The binder covers a surface of the endoribonuclease YbeY made of a stretch of β-sheet and the helices and loops around it, where aromatic and aliphatic side chains lie among charged ones.

Target sequence: MNAAGQPKRCSARLYEQYEEVLRVSVANEQTSARIDTERVERLATYVLLREGIARLSELFITFVGIDDMADLNLRHMGYEGPTDVLAFPIDGVTLDEVEQADAPTLLGDVVICASVAAENAQGNLNSYPGHEGSLSDEIDLLVVHGVLHVLGRDHAEEQERIEMQKVERSYLAAFREEQN

Starting design, a helical minibinder of 66 residues: MTDEEIDEIGEEIFEEHWEKKRKAYVEYLKASGGEPDEELFEFFKKTNKKLFKKLVEKIKELNKLQ

In silico complex, binder last:
């Protein structure tokens, strides 16, 4: 920072490059399952674009093991044991605010437990067109679900839950078609 | 720019973003009926910092392609 509180000229260039390449960052902090982090990044980016997030935004997705997820679930939600996905949105962010922001918007974090996803995958066969019971199919669903939650979609009401599921299935189908 | 200069700037950017993000998580947890939790914040700081370092390395690679 210079004396006026502005970034150095070198740091301004790094900010520009950061804004052009960073939209979704994926960390794999577990070893029980193989994670295609590049696919996760592409899918999450696709969902953000479809939700109207055209400006530069930061979303972090982390894959964790059962013990870390159980700890997060207990400390954050008060429930014992792991869950498949937790979403941590940045408070007060709306689509209108993101579209009008002058700087990159911090959207939040999605945390996914690959082991729980693997346990649920076969039981979620056909939950969306193209879900064949694989871990990859289940992770795709959890990524879309977590991103929509970070963006503030709620499913507390039955009608909201139905609409969210329809949006999830639509995005998954469209994303898979574009991969061909 | 040298790789070392990119690393130093990356650290400054990360700490600035992390402080902003930490404040937002404190507000989120309080609004959700939870309590701020230093272990939760340390978990997110560590994972986010690893991701920032990966991004900085990608920027170094892109700069070499120019």
């Amino acid at each position: 920072m210079n004396a006026a509180g502005q970034p150095k000229r070198c740091s301004a260039r790094l900010y520009e490059q950061y804004e052009e390449v960073l939209r979704v960052s994926v960390a794999n902090e577990q070893t029980s399952a193989r994670i295609d982090t590049e696919r996760v990044e592409r899918l999450a980016t696709y969902v953000l674009l479809r939700e109207g997030i055209a400006r530069l935004s930061e979303l972090f997705i982390t894959f964790v093991g059962i013990d870390d997820m159980a700890d997060l679930n207990l400390r954050h939600m008060g429930y014992e044991g792991p869950t498949d996905v937790l979403a941590f949105p940045i408070d007060g962010v709306t689509l209108d605010e993101v579209e009008q922001a002058d700087a990159p918007t911090l959207l939040g974090d999605v945390v996914i437990c690959a082991s729980v996803a693997a346990e649920n995958a076969q039981g979620n066969l056909n939950s969306y067109p193209g879900h064949e019971g694989s871990l990859s199919d289940e992770i795709d669903l959890l990524v879309v679900h977590g991103v929509l939650h970070v963006l503030g979609r709620d499913h507390a009401e039955e009608q909201e839950r139905i609409e969210m599921q329809k949006v999830e299935r639509s995005y998954l189908a469209a994303f898979r078609e574009e991969q061909n | 720019m040298t790789d070392e200069e990119i690393d130093e700037i990356g650290e400054e950017i990360f700490e600035e973003h992390w402080e902003k993000k930490r404040k937002a998580y404190v507000e989120y947890l309080k609004a959700s009926g939870g309590e701020p939790d230093e272990e939760l914040f340390e978990f997110f700081k560590k994972t986010n910092k690893k991701l920032f370092k990966k991004l900085v390395e990608k920027i170094k690679e892109l700069n070499k392609l120019q």

All structures and binding effects here come from computation rather than measurement. Each candidate carries one mutation in the binder and is compared with the reference, the best-ranked design up to that point.

Is the Y28F candidate worse at binding than the starting design?

Prediction: Yes, it is expected to be worse. The mutation keeps an aromatic ring in the binder's first helix but removes its hydroxyl. Neither design can be placed on the target with confidence, so no particular contact can be blamed.

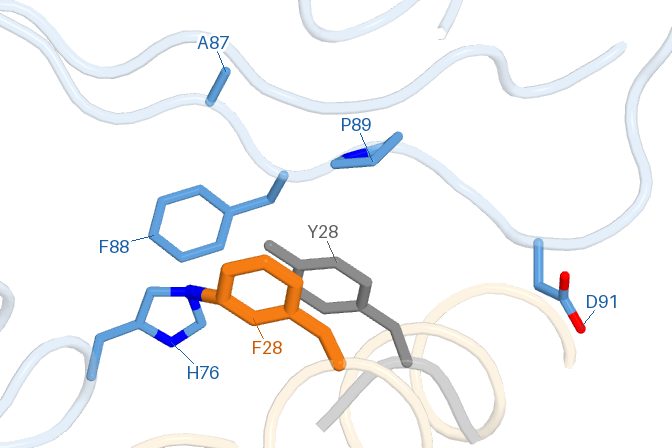
Binder mutation Y28F, with the old side chain in gray, the new one in orange, and target residues H76, A87, F88, P89 and D91 in blue. Dashes in these pictures mark polar contacts in a single prediction; the description keeps to bonds found in a majority of the models.

Is the K20P candidate a stronger binder?

Prediction: No, it is modelled as a weaker one. Its position on the target is uncertain, but general chemistry suggests a cause. Proline lacks the backbone NH needed for helical hydrogen bonding, and here it may distort the first helix.

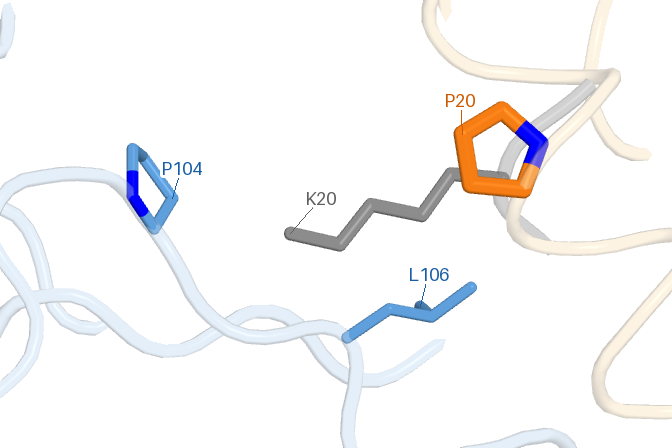
Binder mutation K20P, shown with target residues P104 and L106.

Would H17D hurt how this binder sticks to the target?

Prediction: Yes, it is predicted to hurt. A histidine ring in the first helix gives way to a short, negatively charged side chain that is less suited to helices. Without a reliable model of either complex, the cause stays open.

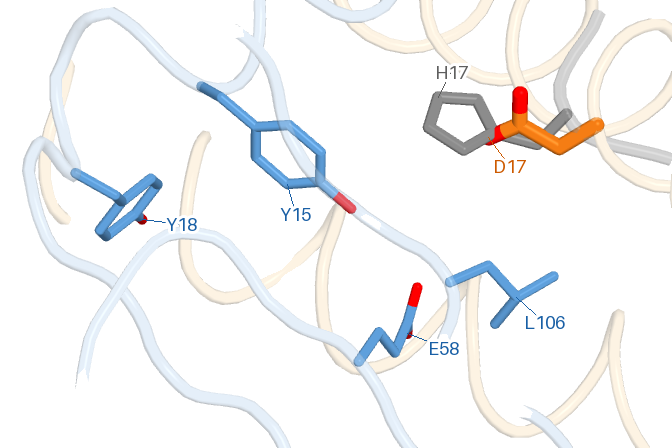
Binder mutation H17D, shown with target residues Y15, Y18, E58 and L106.

Is the M1L candidate worse at binding than the reference?

Prediction: No, their computed binding is comparable. One hydrophobic residue replaces another at the binder's N-terminus, a mild change that leaves the binding arrangement unresolved.

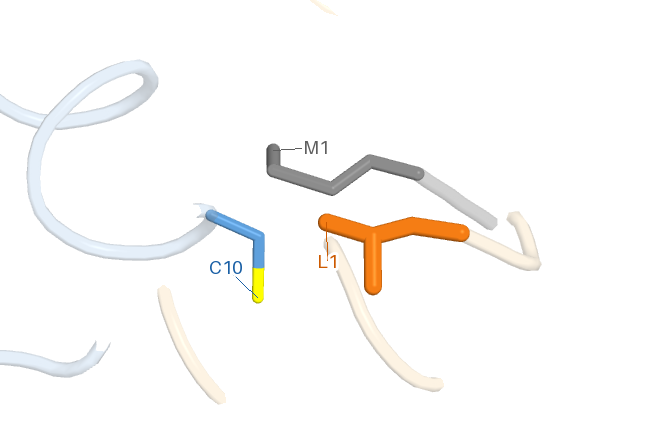
Binder mutation M1L, shown with target residue C10.

Is the E42Q candidate a stronger binder?

Prediction: No, it is expected to bind about as well. Glutamine removes a negative charge from the second helix while keeping nearly the same shape. There are still no dependable contacts to compare, and the starting design remains the reference.

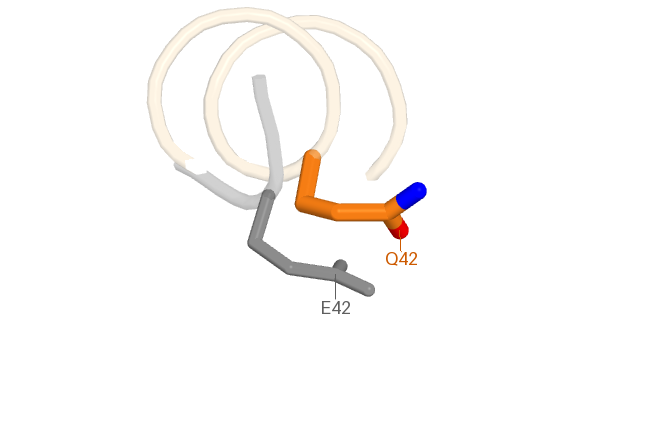
Binder mutation E42Q, with no target residue close enough to be drawn.

Would L51V hurt the binder's hold on the target?

Prediction: No, it is actually predicted to help. The binder now takes up a well-defined position, with V51 in its second helix resting against A27 and F60 on the target's sheet. Valine is shorter than leucine and usually less favorable in a helix, so the benefit probably comes from a better fit against the sheet. L51V is carried forward.

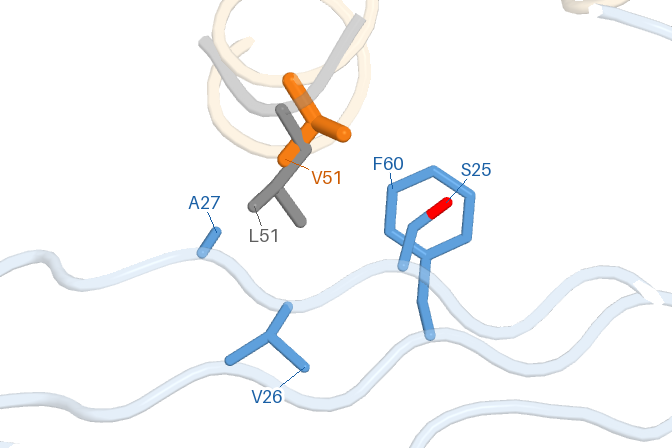
Binder mutation L51V, shown with target residues S25, V26, A27 and F60.

Is the N48H candidate worse at binding than the new reference?

Prediction: No, the two are modelled as comparable. In the second helix, N48 lies against target F60. Histidine keeps that contact, reaches target L106 and hydrogen-bonds to target D109, while binder A24 comes to touch target I90.

However, binder H17 loses its hydrogen bonds to target Y18 and E58, and binder K21 loses its salt bridge to target D109. The gains and losses appear to cancel, and N48 stays.

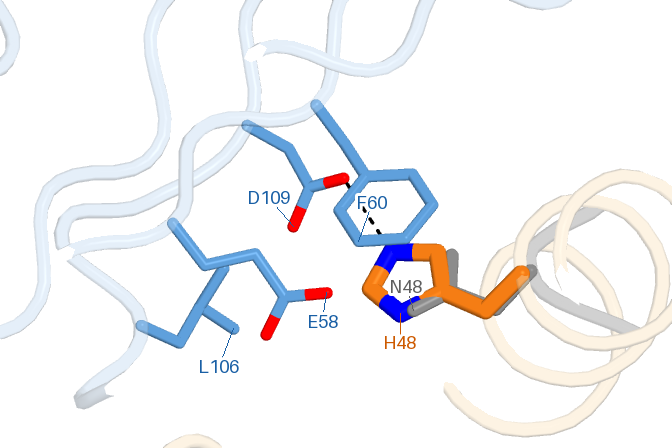
Binder mutation N48H, shown with target residues E58, F60, L106 and D109.

Is the E39K candidate a stronger binder?

Prediction: Yes, its computed binding is stronger. E39, early in the second helix, forms a salt bridge with target R75 but also sits near the negative charge of target D71. Lysine gives up the salt bridge and removes the pairing of like acidic charges, while still lying against R75. Relief of that repulsion may be the larger effect in this design. E39K joins L51V in the reference.

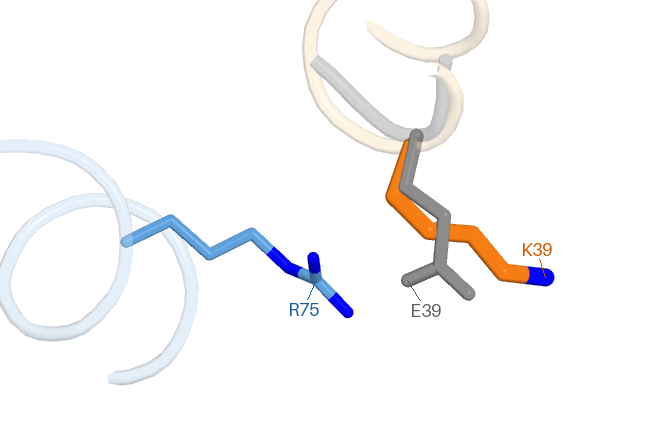
Binder mutation E39K, shown with target residue R75.

Would L40I hurt how the binder sticks?

Prediction: No, it is expected to help a great deal. L40, in the second helix, touches only F88 on the target. Isoleucine keeps that contact and also meets L72, R75 and H76 on a target helix. The two side chains are the same size, so the different branching probably suits the space between that helix and the sheet.

Elsewhere, binder Y25 gains hydrogen bonds to the backbone of target F88 and D109, and binder D37 settles against target R75. Binder Y28 loses its contacts with target H76 and F88, including a hydrogen bond to H76. The gain may therefore reflect a wider reseating of the binder. L40I is carried forward.

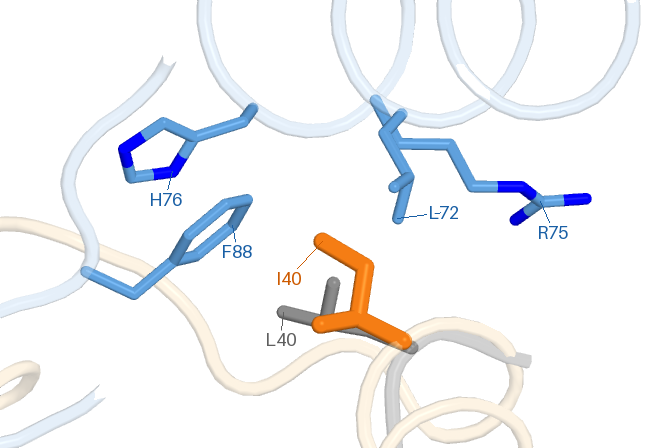
Binder mutation L40I, shown with target residues L72, R75, H76 and F88.

Is the N48M candidate worse at binding than the reference?

Prediction: Yes, it is predicted to be far worse. Methionine touches target F60 just as asparagine does, but the binder's first helix loses contacts: I13 parts from target L14, and H17 no longer packs against or hydrogen-bonds to target Y18. Both larger residues tried at position 48 disturb H17. Histidine may compensate through its new contacts, including the hydrogen bond to target D109, whereas methionine adds none.

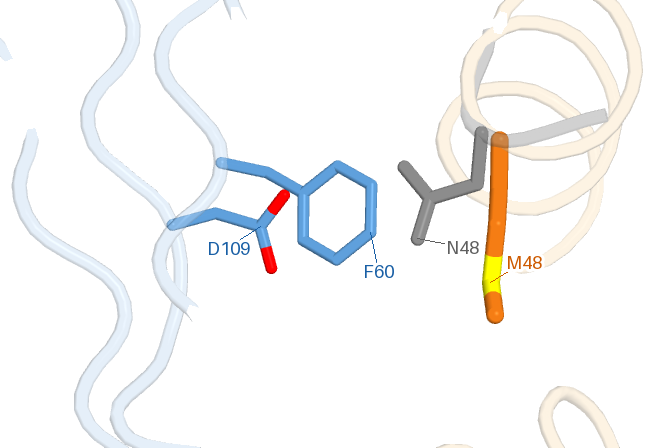
Binder mutation N48M, shown with target residues F60 and D109.

Is the E8K candidate a stronger binder?

Prediction: No, it is modelled to bind about as well. Neither glutamate nor lysine makes a lasting contact with the target from this spot in the first helix, which likely explains why reversing the charge matters so little. E8 stays.

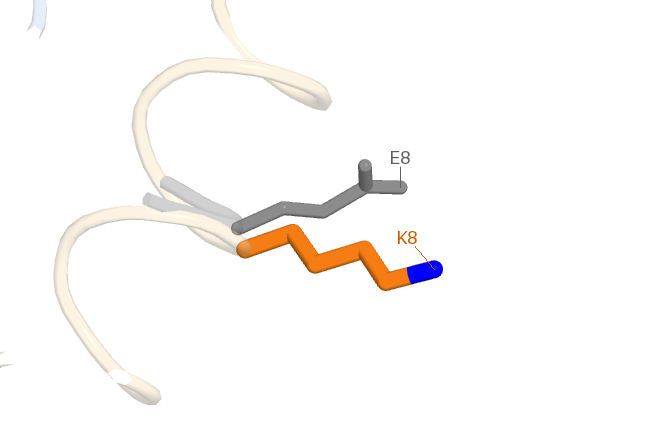
Binder mutation E8K, with no target residue near enough to be shown.

Would Y25M hurt the binder's grip on the target?

Prediction: Yes, it is expected to hurt. From the first helix, Y25 packs against target F88 and I90, and it hydrogen-bonds to the backbone of F88 and to both the backbone and side chain of target D109. Methionine retains only the I90 contact. This site seems to reward tyrosine's combination of a broad ring and a polar tip, and Y25 is kept.

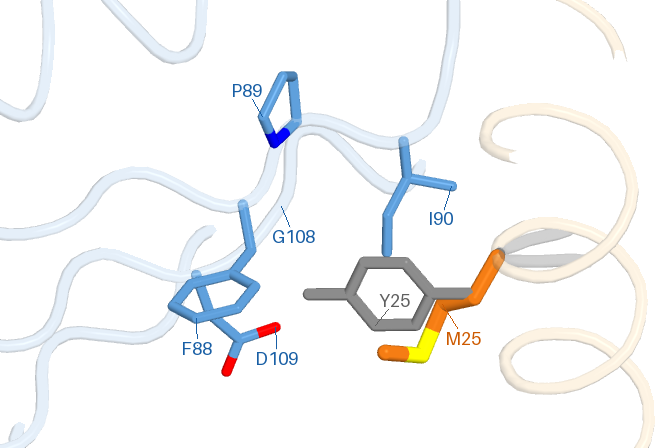
Binder mutation Y25M, shown with target residues F88, P89, I90, G108 and D109.

Is the V51L candidate worse at binding than the reference?

Prediction: Yes, its computed binding is far worse. Restoring the starting leucine keeps the contacts with target A27 and F60 and adds one with target S25, so lost contacts do not explain the drop. The longer side chain may hold the second helix too far off the sheet. This agrees with the earlier comparison at this position, and V51 stays.

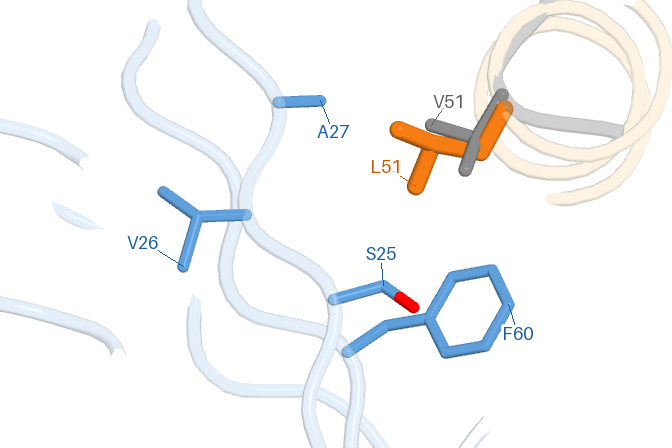
Binder mutation V51L, shown with target residues S25, V26, A27 and F60.

Is the K39E candidate a stronger binder?

Prediction: No, it is predicted to bind about as well. Both residues lie against target R75, and binder Q66 gains a hydrogen bond to target R9. This time glutamate shows neither the salt bridge to R75 nor the close approach to target D71. With I40 present, the region may sit differently, making the charge at position 39 less important. The reference keeps K39.

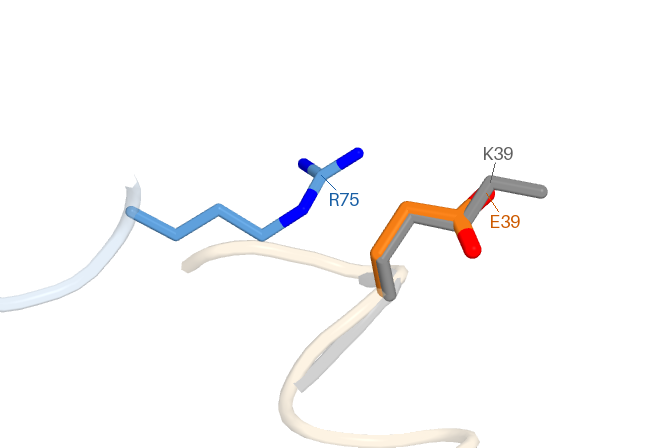
Binder mutation K39E, shown with target residue R75.

Would D37Y hurt how this binder sticks to the target?

Prediction: Yes, it is expected to hurt badly. D37, in the loop between the binder's helices, forms a salt bridge with target R75. Tyrosine still touches R75 but has no charge to pair with it. Binder I40 also loses its contact with R75, and binder Y25 loses its hydrogen bonds to the backbone of target F88 and D109. The small acidic residue plausibly helps seat this whole end of the binder, and it is retained.

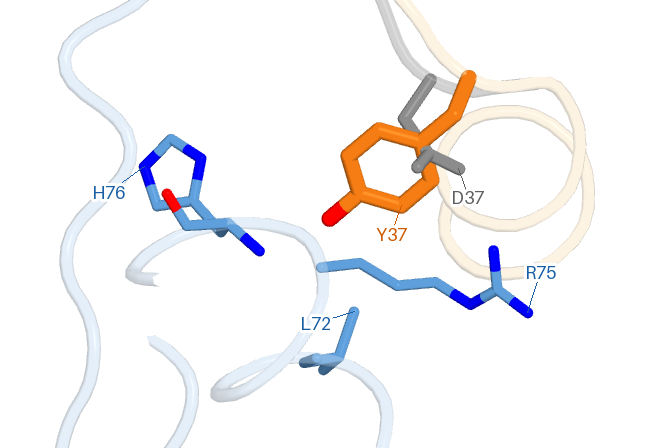
Binder mutation D37Y, shown with target residues L72, R75 and H76.

Which design ranks best overall?

The E39K/L40I/L51V design does. Its predicted binding is far better than that of the start, and its interface is modelled with confidence.

Final sequence: MTDEEIDEIGEEIFEEHWEKKRKAYVEYLKASGGEPDEKIFEFFKKTNKKVFKKLVEKIKELNKLQ

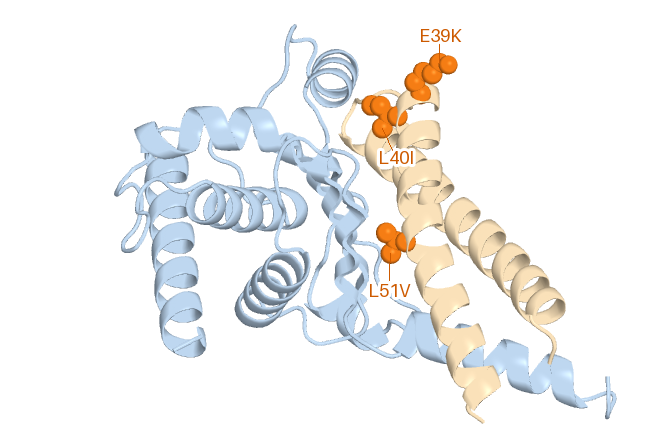
The whole final complex, with the target in pale blue, the binder in pale orange and the side chains changed by E39K/L40I/L51V as orange spheres.

What does this target want from a binder?

The predictions favor closely fitted hydrophobic side chains along the binder's second helix: a compact valine at position 51 against target A27 and F60, and isoleucine at position 40 among target L72, R75, H76 and F88. Binder F43 and F44 extend this packing, while I13, F52, L55 and I59 cover the target helix bearing L14 and Y18, although no candidate tests these positions.

They also favor specific polar partners around that core: tyrosine at position 25 for target F88 and D109, aspartate at position 37 for target R75, and a small asparagine at position 48, where histidine is tolerated too. In the final model, binder H17 hydrogen-bonds to target Y18 and E58, and binder K21 pairs with target E58 and D109. Lysine at position 39 helps in one setting and is neutral in another, and the changes tried at positions 1, 8 and 42 make little difference.

The predictions argue against leucine at 51, methionine at 25 or 48, and tyrosine at 37. With less structural support, they also disfavor proline at 20, aspartate at 17 and phenylalanine at 28.